The target is a DNA-binding GntR family transcriptional regulator from Streptosporangiales.

Target sequence: MAIDDNDPRPPFLQLADALRQDIKSGQYPPGTRLPSIRELAKTHGISAQTVQNALRELRHEGLVISQQGRALFVRDPERGVSAEPSLSERVAELESTLKTLANRVEALEAAHQNQ

Starting minibinder sequence: SILTKSAIRLLITPARLLARAKKILKEDPGQAKAIREAIRAARAFAREGFKVLGDIKREVPHLSKEERDLLAELREAAAPDPEAGGLFQNYMNQ

A model of the two together, with the target as the first chain:
């Protein structure tokens, strides 16, 4: 599907181009997971190393990102939306939200005591 | 892990905030709308926090003694609120 033996370019660049077009066309919408390396290798009849090289090209271009080291997701460059935040980032967001929540309750307690 | 310990500690506070907010609601019905909004926010925080803690457990399932001790504290803090207690129990059952 993506690899043409008559094309003089290396197979990994051909796959990268095909996936880039799929991302741009919306076949892989922003924020969604790409097929695994194994699935892509099987679908296109190529080695896992060739798939890894193609995905590395897309990652260097900022079109895909790795989440928690396990899967690749399509980034949304037009909105700046990334794939899911890391666990460390999610814990930091919890801490920020908690400070806000605690301040709200403290203000209510202070208002009550002044009655 | 450091993330596990941090997430557990962050969840103890909102469980205690729920108890404090419910006390104000009983004692100061004139602020009931703002207090109910704070309770809703604390419950939403607890739901997201336990989701994060569960995701950490899938990555790092082993619990140190310190983490087990913190979970015991969290159990006690969450027990007065049925939703928070249920979230804790679901986490433990994963």
């Amino acid at each position: 599907m993506a690899i043409d033996d008559n094309d003089p370019r290396p197979p990994f660049l051909q796959l990268a181009d095909a996936l880039r077009q799929d991302i741009k066309s919306g076949q892989y919408p922003p924020g969604t997971r790409l097929p695994s390396i194994r699935e892509l290798a099987k679908t296109h009849g190529i080695s896992a190393q060739t798939v890894q090289n193609a995905l590395r090209e897309l990652r260097h271009e900022g079109l895909v990102i790795s989440q928690q080291g396990r899967a690749l997701f399509v980034r949304d460059p037009e909105r700046g939306v990334s794939a899911e935040p890391s666990l460390s980032e999610r814990v930091a967001e919890l801490e920020s939200t908690l400070k806000t929540l605690a301040n709200r309750v403290e203000a209510l307690e202070a208002a009550h005591q002044n009655q | 892990s450091i993330l596990t310990k941090s997430a557990i500690r962050l969840l103890i506070t909102p469980a205690r905030l729920l108890a404090r907010a419910k006390k104000i609601l009983k004692e100061d019905p004139g602020q009931a709308k703002a207090i109910r909004e704070a309770i809703r926010a604390a419950r939403a925080f607890a739901r997201e926090g336990f989701k994060v803690l569960g995701d950490i457990k899938r990555e790092v399932p082993h619990l140190s003694k310190e983490e087990r001790d913190l979970l015991a504290e969290l159990r006690e803090a969450a027990a007065p609120d049925p939703e928070a207690g249920g979230l804790f129990q679901n986490y433990m059952n994963q």

All structures and binding outcomes described here were predicted by computation, and none was measured.

## Step 1: A41→Y

The binder with A41→Y was predicted to bind far worse than the starting design. A41, on the binder's second helix, lay just within reach of the target's L101 and R104, and with tyrosine there the binder could no longer be placed reliably on the target. The aromatic ring probably needed more room than this spot offered.

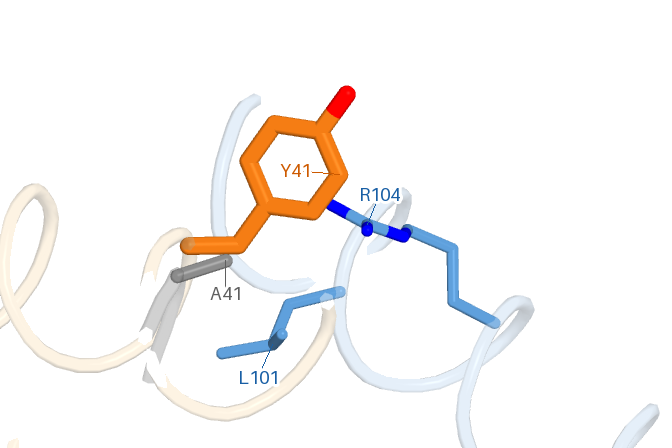
A41→Y overlaid on the earlier pose beside target L101 and R104, with the old side chain in gray, the new one in orange and target residues in blue. The close-ups each come from a single predicted structure, whose polar contacts are dashed; the text follows the consensus of the predictions, so the two can differ.

## Step 2: I24→L

I24→L was expected to enhance affinity, and this variant became the best design so far. Both side chains, projecting from the binder's first helix, rested against target L108, E109 and H112. Nearby, binder Q31 gained a hydrogen bond to the backbone of target L108, while binder E27 lost its bond to target H112. Leucine branches farther from the backbone and suits a helix better than isoleucine, which may have helped this end of the binder settle.

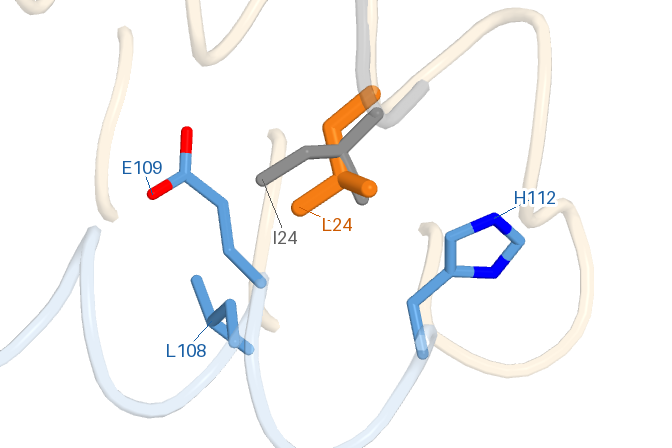
I24→L with target L108, E109 and H112, the old binder superimposed on the new pose.

## Step 3: A21→S

Predicted binding was about the same with A21→S, and the mutation was not kept. Alanine at this first-helix position had no consistent contact with the target, and serine only grazed target V105. A hydroxyl group presumably had little to gain beside a nonpolar valine.

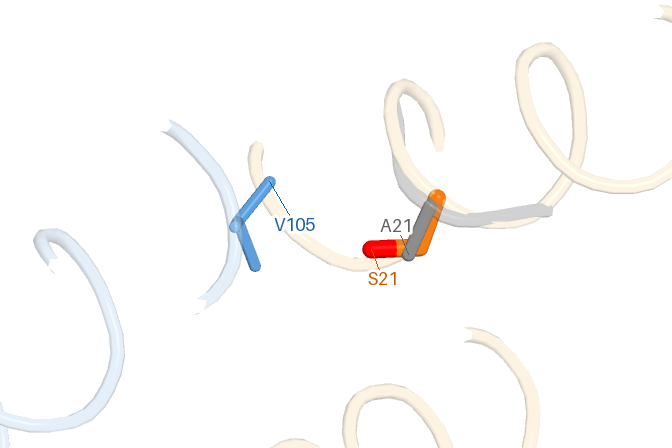
A21→S beside target V105.

## Step 4: A34→W

A34→W was expected to reduce affinity sharply relative to the best design so far. The second-helix alanine had made slight contact with target L108, whereas the tryptophan variant yielded no dependable model of the complex. As at binder position 41, a light contact apparently did not mean there was space for a large ring.

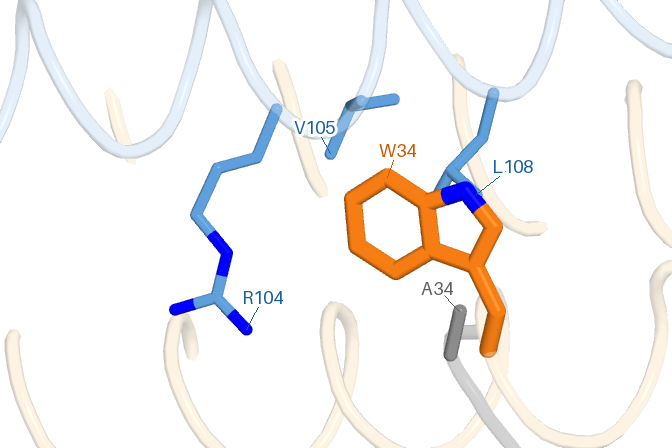
A34→W overlaid on the earlier pose, with target R104, V105 and L108.

## Step 5: E59→D

With E59→D, the binder was predicted to bind worse. Glutamate on the second helix had lain against target L87; the shorter aspartate hardly reached it, and the binder shifted on the target. Aspartate holds its charge closer to the backbone and is less favorable in a helix, and either property could have contributed to the shift.

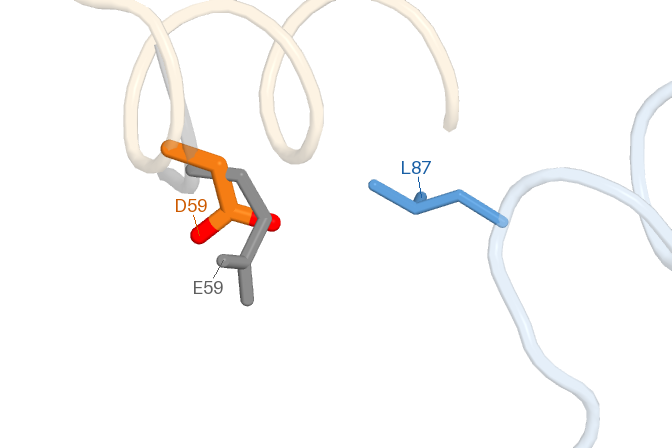
E59→D near target L87, the old binder superimposed on the new pose.

## Step 6: R58→K

R58→K left the expected affinity essentially unchanged and was not carried forward. Neither side chain at this second-helix position held a steady contact with the target in this comparison. The swap also preserved the positive charge, so it probably altered little at the interface.

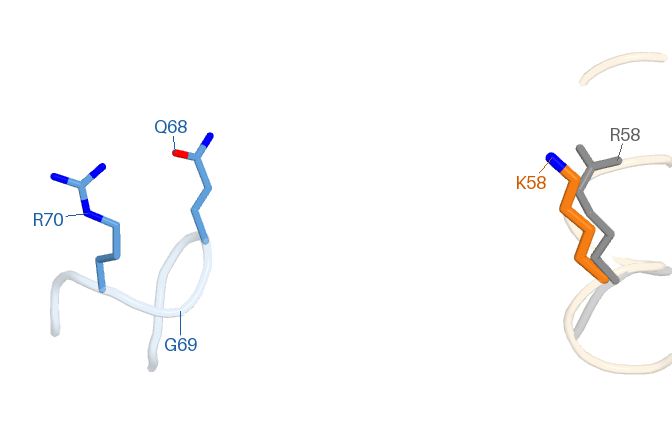
R58→K with target Q68, G69 and R70.

## Step 7: E37→D

The E37→D variant was predicted to bind about as well as the best design so far, which stayed in place. On the second helix, glutamate and aspartate alike only brushed target R104. Despite the opposite charges, no salt bridge was modelled, so shortening the side chain seemingly cost little.

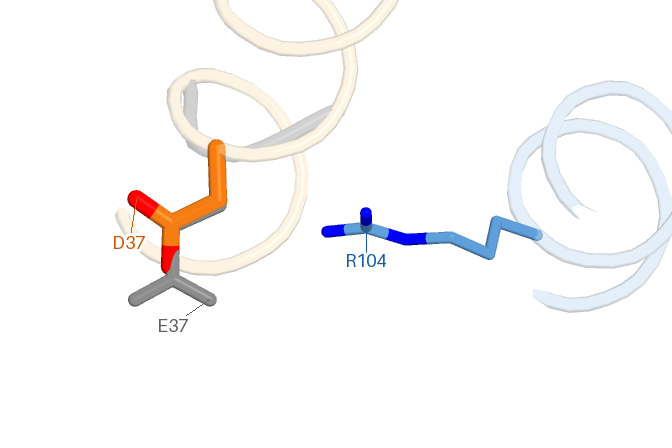
E37→D beside target R104, the old binder superimposed on the new pose.

## Step 8: T13→D

No real change in affinity was expected from T13→D, and threonine was retained. Both residues sat against target L98 from the binder's first helix. A charge beside leucine can be costly if it is buried, so the tolerance suggested that the carboxylate could remain partly in water.

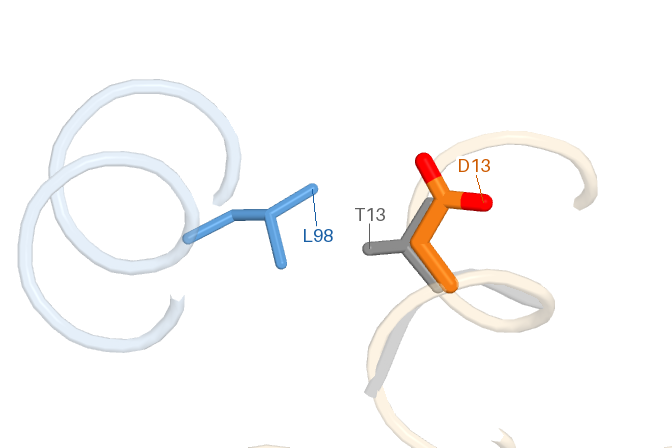
T13→D next to target L98.

## Step 9: E48→V

E48→V made little difference to predicted binding and was set aside. In the best design so far, this second-helix glutamate made only glancing contact with target R90 and L94, although it had formed a salt bridge with R90 in the starting model. Valine kept just the faint contact with L94, and was perhaps too short to add useful hydrophobic packing.

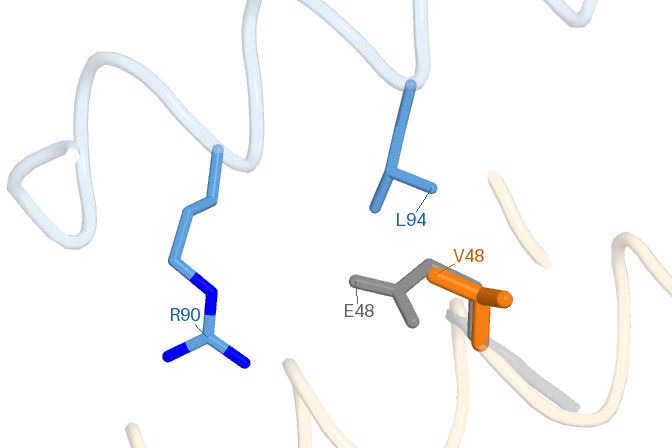
E48→V with target R90 and L94.

## Step 10: E48→D

The binder carrying E48→D was predicted to bind neither better nor worse, so glutamate stayed. Aspartate preserved the charge but, like valine, lost the slight contact with target R90 and only skimmed L94. Similar results from an acidic and a nonpolar replacement suggested that binder position 48 contributed little in this design.

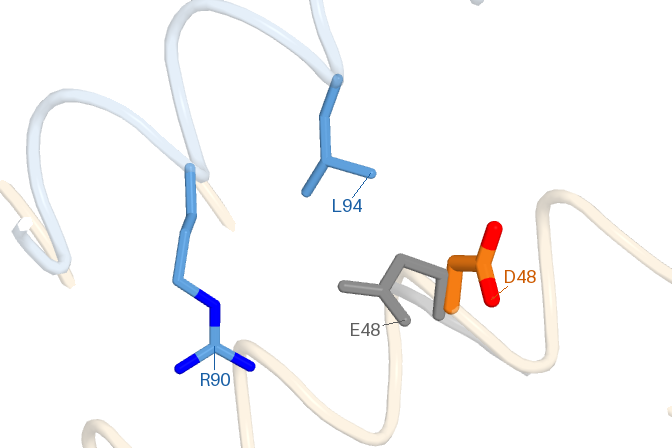
E48→D with target R90 and L94.

## Step 11: I35→M

I35→M was expected to reduce affinity greatly. Isoleucine on the second helix had packed against target L108, and with methionine no trustworthy binding arrangement emerged. Since both are hydrophobic, shape was the likely issue: a longer, flexible chain may have failed to replace the compact branched one, either against the target or between the binder's own helices.

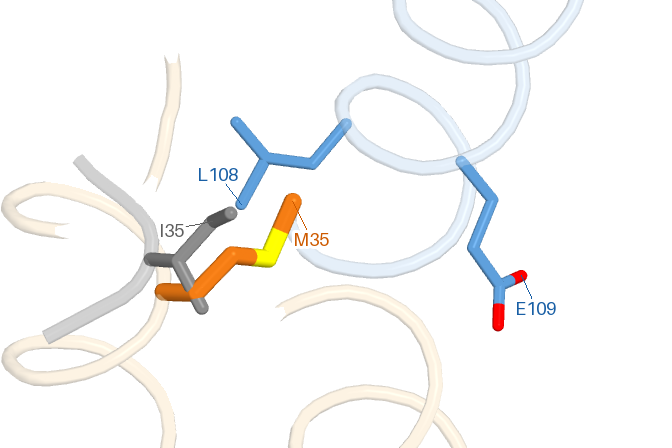
I35→M overlaid on the earlier pose, with target L108 and E109.

## Step 12: P14→N

With P14→N, the binder was predicted to bind far better, and the mutation joined I24→L in the best design so far. Asparagine lay against target L98, as proline had. Elsewhere, binder L10 gained packing against L98, binder D28 hydrogen-bonded to target Q115, and binder A42 lost its contact with target L101.

The D28 bond had also appeared in neutral and poorer variants, making it an unlikely explanation. A more plausible one lay in the backbone. Proline lacks the amide hydrogen needed for helical hydrogen bonding, so replacing it may have let the first helix fit more evenly along the target. No other replacement was tried, leaving open whether asparagine itself mattered.

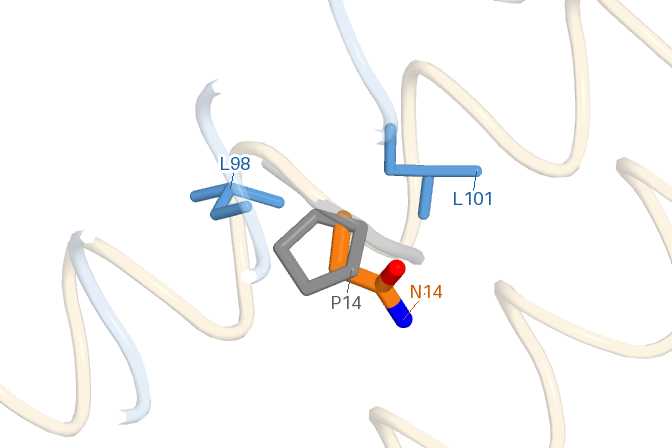
P14→N with target L98 and L101.

## Step 13: L17→G

The L17→G variant was predicted to bind far worse than the new best design so far. From the first helix, leucine had nestled among target L101, A102 and V105; glycine retained only a trace of contact with V105. Binder R20 moved into contact with V105 without making up the loss. Glycine probably both left a gap in the hydrophobic center of the interface and loosened the helix.

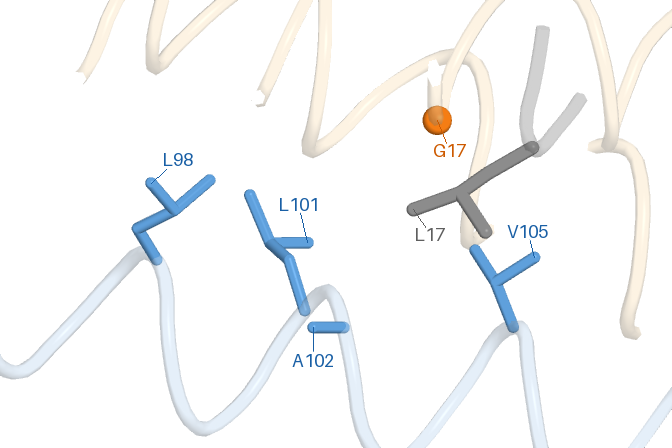
L17→G with target L98, L101, A102 and V105.

## Step 14: E37→Q

Affinity was expected to hold roughly steady with E37→Q, which was not adopted. Glutamine, like glutamate, stayed at the fringe of target R104. Together with the aspartate result, this suggested that neither the charge nor the exact length of binder residue 37 mattered much.

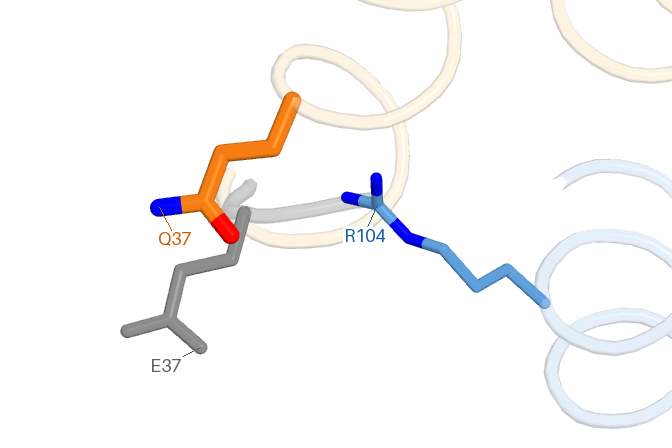
E37→Q beside target R104.

## Step 15: E59→A

E59→A was predicted to leave binding about the same, and the best design so far kept its glutamate. Alanine gave up most of the packing against target L87, just as aspartate had in step 5. Loss of that contact therefore could not by itself explain the aspartate result. Alanine, being uncharged and favorable in helices, may have avoided a penalty particular to aspartate.

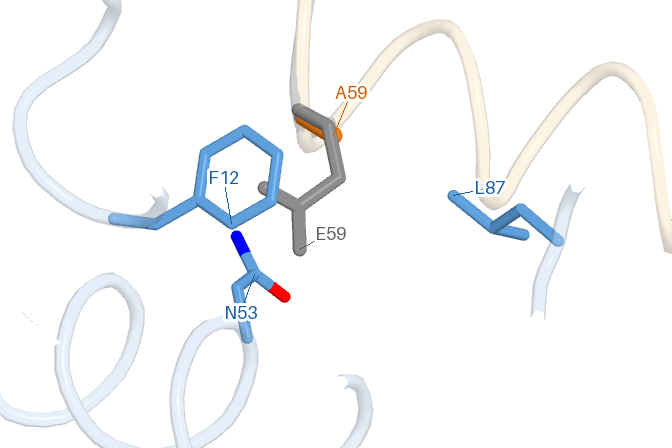
E59→A with target F12, N53 and L87, the old binder superimposed on the new pose.

## Step 16: L3→E

L3→E was expected to reduce affinity and was not kept. Leucine, early in the first helix, had rested on target L87, S88 and V91. Glutamate still lay against L87 and V91 and formed a hydrogen bond to S88, while binder L17 gained contact with target L98. The cost of drawing a charge out of water onto a largely nonpolar patch probably outweighed these additions.

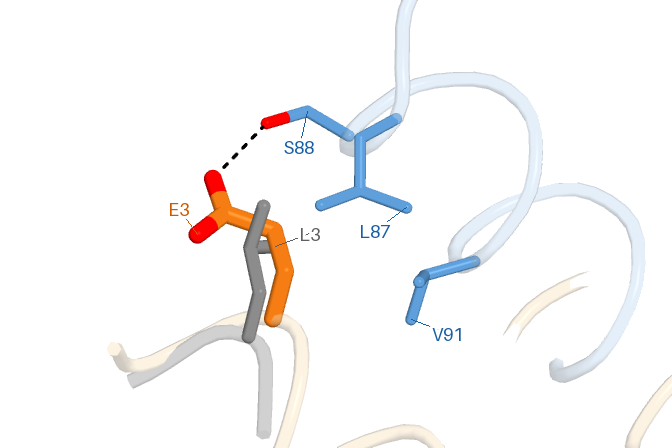
L3→E with target L87, S88 and V91.

## The final design

The best design overall carried I24→L/P14→N. It was predicted to bind far better than the starting design, and its interface was modelled with confidence.

Final sequence: SILTKSAIRLLITNARLLARAKKLLKEDPGQAKAIREAIRAARAFAREGFKVLGDIKREVPHLSKEERDLLAELREAAAPDPEAGGLFQNYMNQ

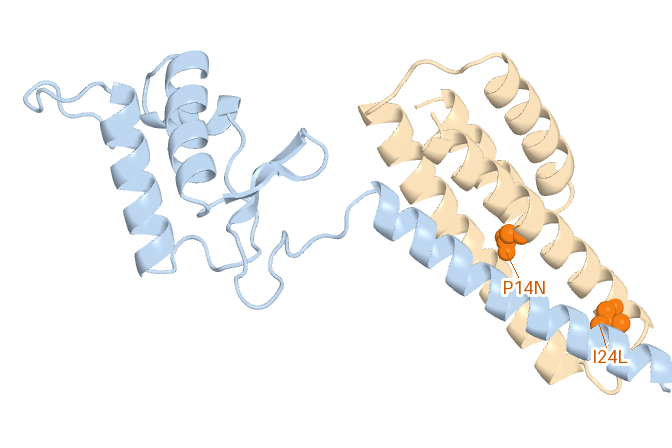
The whole final complex, with the target in pale blue, the binder in pale orange and the side chains from I24→L/P14→N as orange spheres.

## What this target wants from a binder

The predictions favored two binder helices laying nonpolar side chains along the target's helical stretch from L87 to H112. On the first, binder L3 covered target L87 and V91, binder L17 met target L101, A102 and V105, and binder L24 met target L108, E109 and H112. Leucine outperformed the alternative tried at each. Beside target L98, binder position 14 did far better with asparagine than with proline.

On the second helix, the models favored branched I35 against target L108, and small residues at binder positions 34 and 41. Binder F45, V52 and I56 extended the nonpolar face, while binder R20 and D55 formed salt bridges with target E109 and R90, respectively, though none of these was varied. Binder positions 13, 21, 37, 48 and 58 tolerated the substitutions tried, without predicted gain.

The predictions argued against bulky aromatics at binder positions 34 and 41, methionine at 35, glycine at 17 and proline at 14, and less strongly against glutamate at 3 and aspartate at 59. Overall, they favored helix-compatible residues and closely fitting hydrophobic side chains over added bulk or charge on the nonpolar face.